The target is a VOC domain-containing protein from Chloroflexota, possibly a single domain of it: MTDTAGLPRSAGAPEQLRRTVPLLQVNSISETLAYYVDALGFSVDFCWPSEGPAKWAMVSRAQVSFMFTIDLGTSSSRFIAEKGNGVVLYVMIDDVKALYSELVGRGAIIVQDVHEFGGREQFSVADVNGYVIAFSQEFR

The starting binder is a nanobody, numbered sequentially along its chain: QVQLQESGGGLVQPGGSLRLSCAASGSIGVIRAMGWYRQPPGKQREWVATITSSGTTNYADSVKGRFAISRDNAKNTVYLQMNDLKPEDTAVYYCNALLSTKLSWGQGTQVTVSS

The predicted pose of the binder on its target:
């Protein structure tokens, strides 16, 4: 018997870790949501508060989710290149060239063309806040 | 409302040069990035080049070393200098602008490279 990753099933407690969901600090929730929906093909799952300007939101596409929170105290001089410094968000996908063509058609901000990295194809986009997202071929 | 107008397309021989312009007008606000895309005959639209508000430029591999993107902030205009043109560069060229609230697209300009 094996778990989802093909490893032998432990005799003890079941695996409890499910997933990680980045929480990104952003300058504008509404601008961020518009970009993720229009340019990246995500859907808005939740906003809070339910009325008035959102202070927190969540988007998803298939199994991939991001959360956003308003950046209230640190935004006065932050440039696009400073958001997420030291972190690149990797999203694993099946067909890199197909997604690349879709996102180009949507007008996503490409920052690295399709290339090979570690034996897998990938490309990178930036969001409106300067967070870099790499879309990389799932390990097969 | 923001309008983008491309210009500078035309017919050119292989090895020649063209300079495309894309002028933004209307309620422009903050432009975070501008880019050039192209649609070759019978193919899907493909990315060519991007310039961000910080001045960072990025290029598709097929045009590196031949094309240069630049902008004039005073005129809200982005340029694409295309050198050493090849028949495979034949396409309708589109600009876009990522504004504070929305992506905006131009209507396109034809570039034809004919031997």
């Amino acid at each position: 018997m094996t778990d989802t990753a093909g490893l032998p099933r432990s005799a003890g407690a079941p695996e409890q870790l499910r997933r990680t969901v980045p929480l990104l600090q952003v300058n504008s929730i509404s601008e961020t949501l518009a970009y993720y929906v229009d340019a990246l093909g995500f859907s808005v799952d939740f906003c809070w508060p339910s009325e008035g300007p959102a202070k927190w939101a969540m988007v998803s596409r298939a199994q991939v989710s991001f959360m956003f929170t308003i950046d209230l105290g640190t935004s006065s001089s932050r440039f696009i290149a400073e958001k997420g410094n030291g972190v690149v968000l990797y999203v694993m996908i099946d067909d890199v060239k197909a997604l690349y063509s879709e996102l180009v058609g949507r007008g996503a901000i490409i920052v690295q063309d399709v290339h090979e990295f570690g034996g897998r194809e990938q490309f990178s986009v930036a969001d409106v806040n300067g967070y870099v997202i790499a879309f990389s071929q799932e390990f097969r | 409302q923001v309008q983008l107008q491309e210009s500078g397309g035309g017919l050119v021989q292989p090895g020649g040069s063209l300079r495309l312009s894309c002028a933004a007008s209307g309620s422009i606000g903050v432009i975070r990035a501008m880019g050039w895309y192209r649609q070759p005959p019978g193919k899907q639209r493909e990315w060519v080049a991007t310039i961000t508000s910080s001045g960072t430029t990025n290029y598709a591999d097929s045009v590196k070393g031949r094309f240069a993107i630049s902008r004039d902030n005073a005129k809200n205009t982005v340029y694409l200098q295309m050198n050493d043109l090849k028949p495979e560069d034949t396409a309708v060229y589109y600009c876009n602008a990522l504004l504070s609230t929305k992506l905006s697209w131009g209507q396109g300009t034809q570039v034809t490279v004919s031997s």

All structures and binding outcomes here are computed predictions, not laboratory measurements.

In the first round, the template (the best design so far) is the starting nanobody, whose CDR3 residue L103 rests against target G107. Does L103T weaken predicted binding? Yes, and the edit is dropped. The variant has no reliable pose, but threonine is shorter and more polar than leucine and probably covers this patch less well.

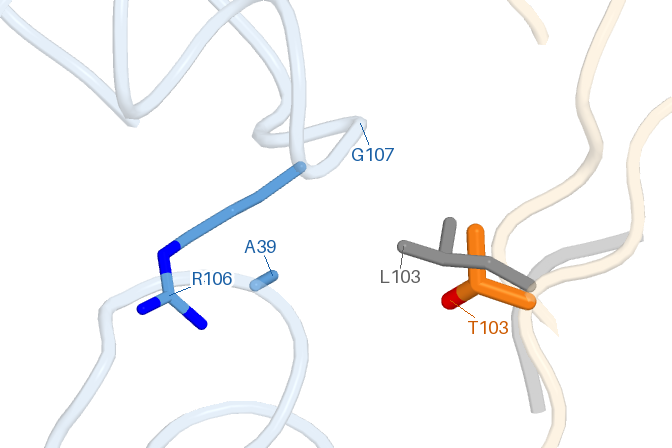
L103T beside target A39, R106 and G107, with the old side chain gray, the new one orange and target residues blue. These views use one predicted model apiece and draw its polar contacts as dashes; only those that persist from model to model count as bonds in the text.

Binder T101, also in CDR3, only grazes target E31 and A34. Could T101G give a tighter predicted hold? Yes, a much tighter one, and this variant becomes the template. G101 forms a backbone-to-backbone hydrogen bond with target Y35. Binder K102 gains packing against target A34 and a salt bridge to target D38, while binder R32 reaches target V128. Glycine's flexibility and lack of a side chain probably let the loop settle against the helix.

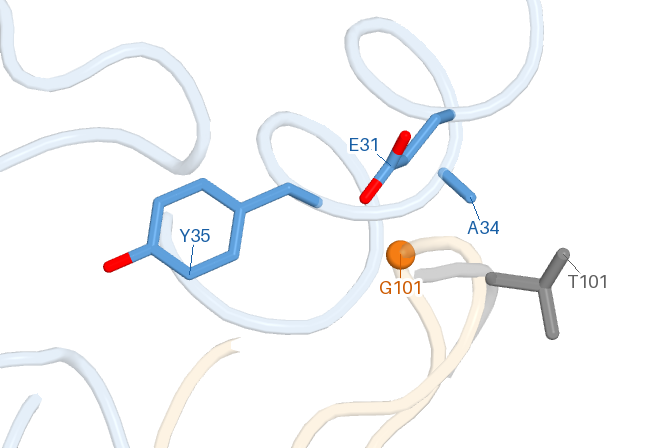
T101G beside target E31, A34 and Y35.

In CDR2, binder N58 lies against target V111. What impact does N58E have on predicted binding strength? It falls sharply, so the template stands. E58 keeps that contact, and binder T50 gains a hydrogen bond to the target's I110 backbone. However, binder R32 leaves target V128, binder Y37 loses a hydrogen bond to the target's G107 backbone, and the K102 salt bridge breaks. These scattered losses suggest that the whole binder shifts.

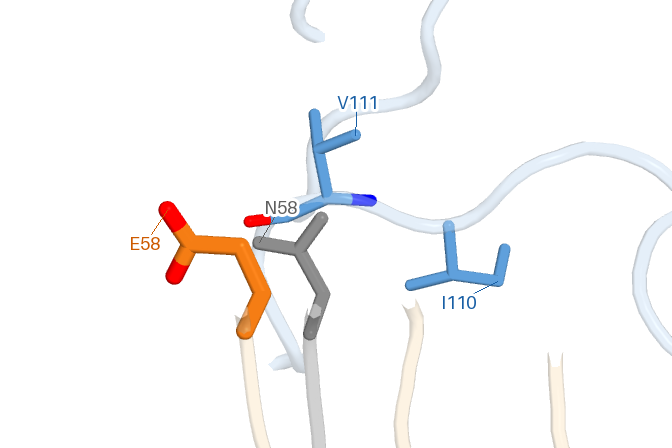
N58E beside target I110 and V111.

Binder R32, in CDR1, forms a salt bridge with target E31 and touches target V128. Is R32T favourable or unfavourable for predicted binding? Neither; it looks neutral and is not kept. T32 still touches V128, and binder S100 now meets target E31. The salt bridges from binder positions 32 and 102 both disappear, so neither seems essential.

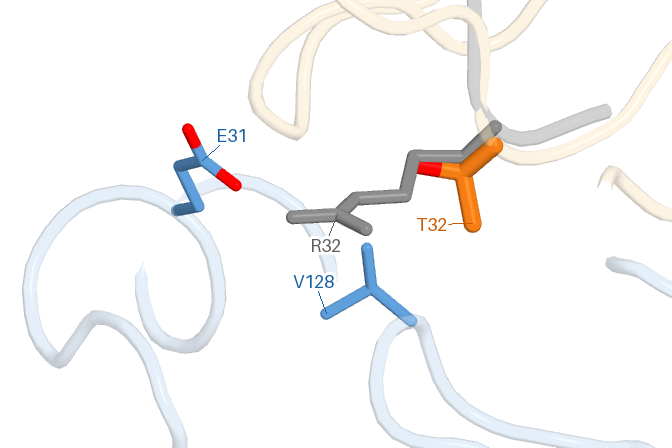
R32T beside target E31 and V128.

In the template, binder L103 sits against target A39 and G107. Does L103W make the nanobody a weaker binder in the model? Yes, far weaker, and leucine stays. No dependable pose emerges. The large indole ring may not fit here, which together with the threonine result suggests a need for a medium-sized hydrophobic side chain.

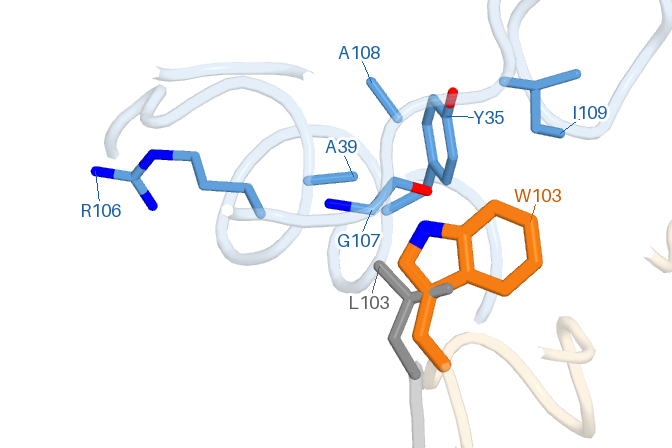
L103W beside target Y35, A39, R106, G107, A108 and I109.

Binder A33, in CDR1, nestles against target I109. Could A33L tighten the predicted hold? No, it loosens greatly, and the edit is discarded. L33 makes no consistent target contact. Binder T50 replaces binder L98 against I109, and binder L103 meets target D38, but the G101 hydrogen bond and K102's contact with target A34 are lost. Leucine probably crowds a space suited to a methyl group and displaces CDR3.

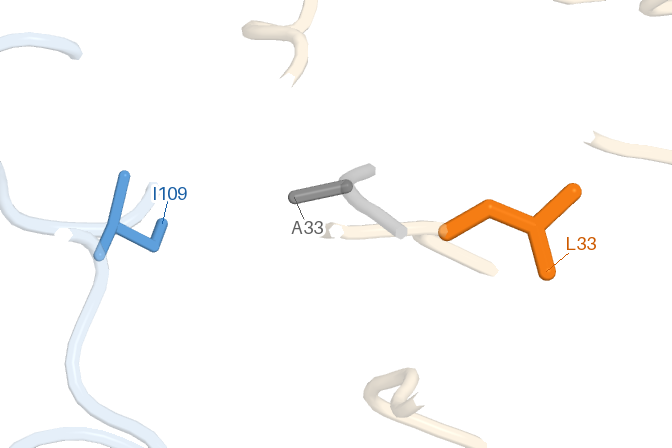
A33L beside target I109.

The next round returns to binder N58 and its contact with target V111. How does N58I affect predicted binding strength? It drops steeply, and asparagine remains. I58 still meets V111, and binder T50 again bonds to the target's I110 backbone, but CDR3 loses its links to target A34, Y35 and D38. Charged and hydrophobic replacements both fare badly, so asparagine may help set the binder's orientation, though the local contacts do not show how.

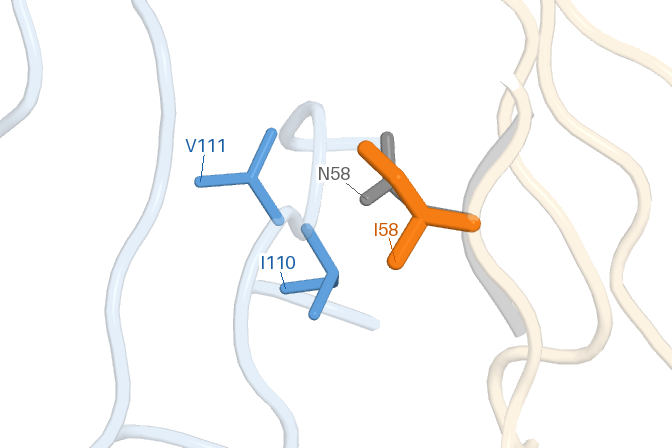
N58I beside target I110 and V111.

Binder L98, in CDR3, packs among target Y35, I109 and V128. Is L98S expected to help or harm binding? It is strongly unfavourable and is dropped. The model cannot place the variant with confidence. Small, polar serine would presumably leave this hydrophobic cluster unfilled.

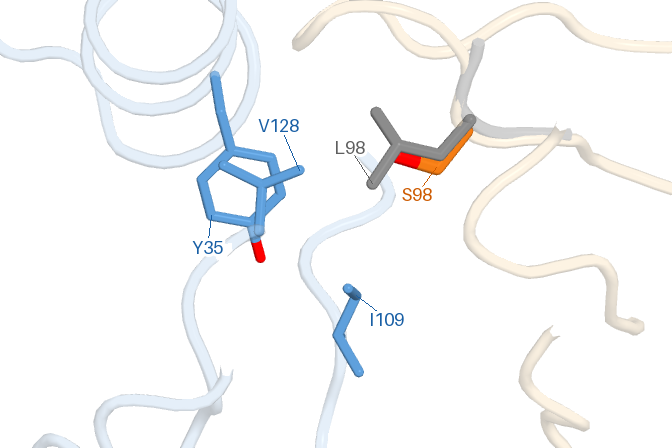
L98S beside target Y35, I109 and V128, with the variant laid onto the earlier design's pose.

At the base of CDR3, binder N96 just brushes target G107. Does N96G weaken predicted binding? Yes, greatly, so the template is unchanged. G96 has no lasting target contact, and binder K102 slips off target A34. Such small contact changes hardly explain the result; asparagine may support a loop shape that glycine leaves too flexible.

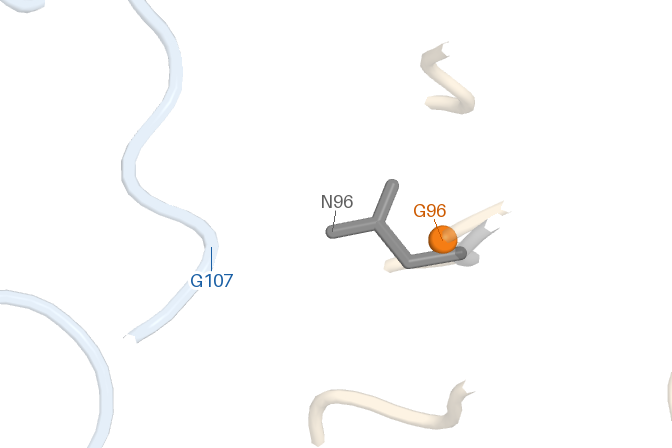
N96G beside target G107.

Binder T50, in CDR2, makes only faint contact with target I109 and I110. Could T50E give a firmer hold in the model? No, a far looser one, and it is set aside. With no trustworthy pose, the reason is uncertain, but a longer, charged side chain would be hard to accommodate beside two isoleucines.

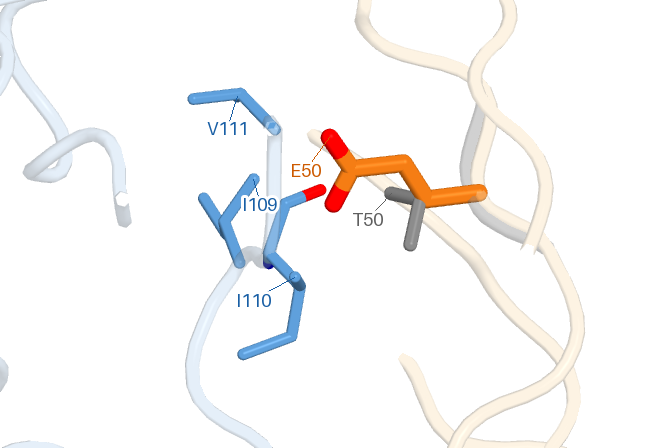
T50E beside target I109, I110 and V111, with the variant laid onto the earlier design's pose.

Binder L98 still contacts target Y35, I109 and V128. What does L98N do to predicted binding strength? It decreases substantially, and leucine is retained. N98 merely skims Y35 and V128, and the hydrogen bonds from binder Y37 to target G107 and from binder G101 to target Y35 are lost. Asparagine is close to leucine in size, so this result and the serine one point to a need for hydrophobic character.

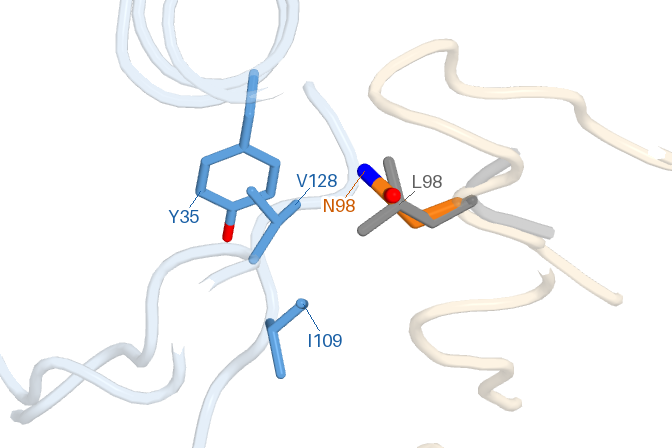
L98N beside target Y35, I109 and V128.

Binder G101 bonds through its backbone to target Y35. Is G101N favourable or unfavourable for modelled binding? Very unfavourable, so glycine stays. N101 lies against target E31 instead, binder K102 loses target A34 and D38, and binder R32 loses target V128. The contacts gained with glycine are undone, probably because a side chain holds the loop off the helix.

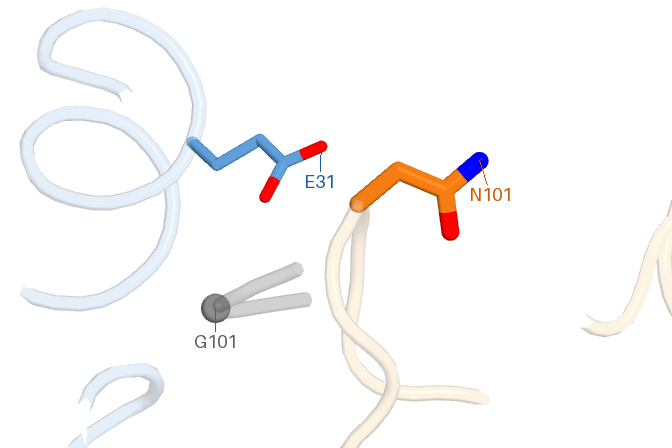
G101N beside target E31, with the old binder laid onto the new pose.

Binder T50 sits lightly against target I109 and I110. Does T50I make for a weaker predicted binder? Yes, much weaker, and the template stands. Again no reliable pose appears. Isoleucine matches its neighbours' chemistry yet fares badly, like glutamate, so this position may have little spare room or may depend on threonine's hydroxyl group.

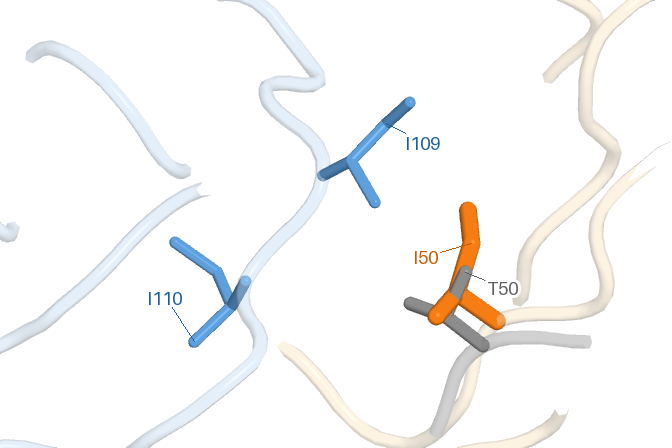
T50I beside target I109 and I110.

Another round edits binder G101, with its backbone bond to target Y35. Could G101K tighten the predicted hold? No, it becomes far looser, and the edit is not kept. K101 only grazes target S30, A34 and D38. Binder S100 meets target E31, but binder K102 loses both its partners. Threonine, asparagine and lysine all trail glycine, which suggests that a close backbone approach matters more than side-chain contacts here.

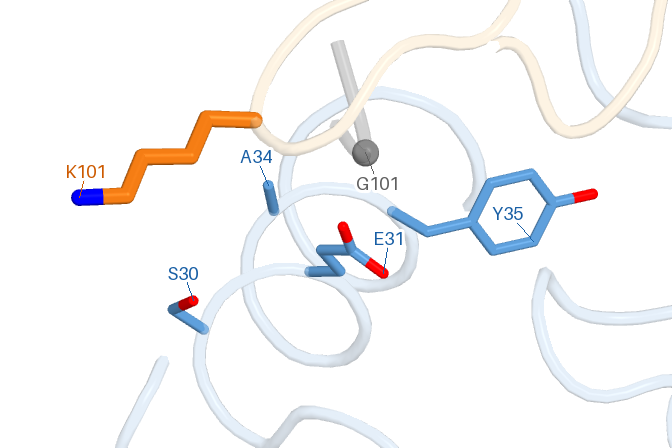
G101K beside target S30, E31, A34 and Y35.

Binder L103 remains against target A39 and G107. What is the impact of L103I on predicted binding strength? It increases, and this variant becomes the template. I103 touches only G107, and binder Y37 loses its hydrogen bond to that residue's backbone, so the contacts do not explain the gain. Unlike threonine or tryptophan, isoleucine preserves leucine's size and hydrophobicity, and its different branching may fit better.

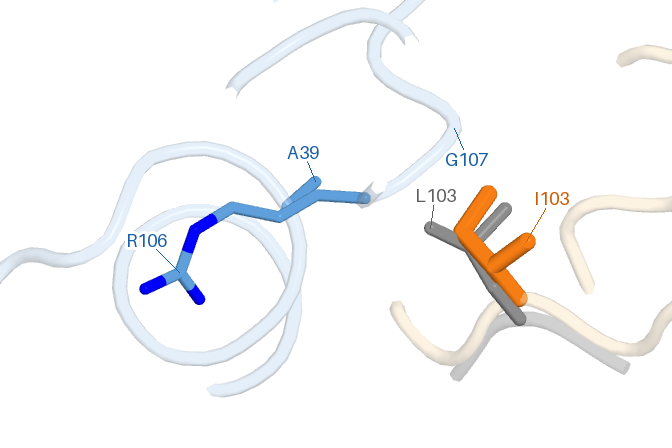
L103I beside target A39, R106 and G107.

Binder K102, in CDR3, lies along target A34 and pairs with the charge of target D38. Is K102R favourable or unfavourable for predicted binding? Neither; binding looks much the same, and lysine stays. R102 makes both contacts, presumably because it too carries a positive charge at the end of a long chain.

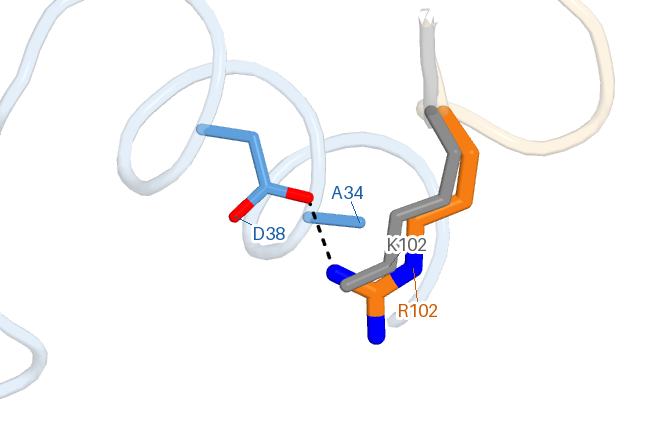
K102R beside target A34 and D38.

Binder S100, in CDR3, scarcely reaches target E31 and A34. Does S100R weaken predicted binding? No, it is essentially unchanged, and the template stands. R100 touches the same residues just as lightly and forms no salt bridge with E31. The side chain probably remains mostly in solvent.

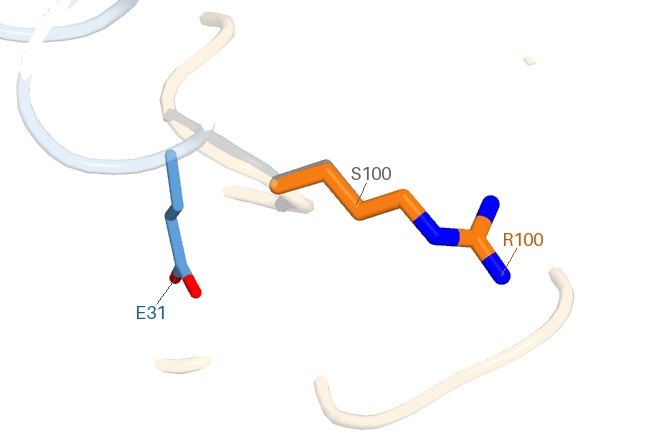
S100R beside target E31.

The best design overall carries T101G+L103I. It has a confidently modelled interface and is predicted to bind far better than the starting nanobody: QVQLQESGGGLVQPGGSLRLSCAASGSIGVIRAMGWYRQPPGKQREWVATITSSGTTNYADSVKGRFAISRDNAKNTVYLQMNDLKPEDTAVYYCNALLSGKISWGQGTQVTVSS

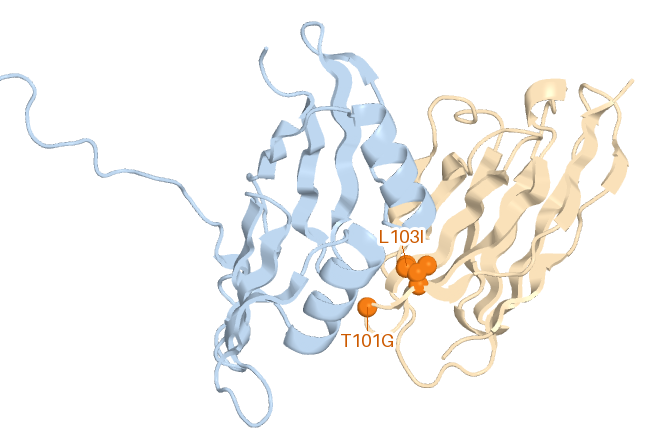
The final complex, with the target pale blue, the binder pale orange and the side chains that differ from the start shown as orange spheres.

For this target, the predictions favour a binder that fills the hydrophobic cluster of target Y35, I109 and V128 with leucine at position 98 and lays CDR3 close to the neighbouring helix. Glycine at binder 101 allows the backbone bond to target Y35. Binder 103 does best with a medium-sized aliphatic side chain against target G107, isoleucine above leucine. Lysine or arginine serves at binder 102 opposite target D38, while binder 32 and 100 each tolerate the one replacement tried.

The framework supplies the rest of the modelled interface, although no round tests it. Binder Y37 and W47 cover target V104, with Y37 also bonding to the target's A108 backbone and W47 reaching target I110 and D113. Binder Q44, D61 and W105 meet target S101, D113 and G107, respectively.

The predictions also favour keeping binder A33, T50, N58 and N96, even where their contacts look minor. They argue against extra bulk at binder 33 or 50, polar residues at 98, a side chain at 101, and a small polar or very large residue at 103.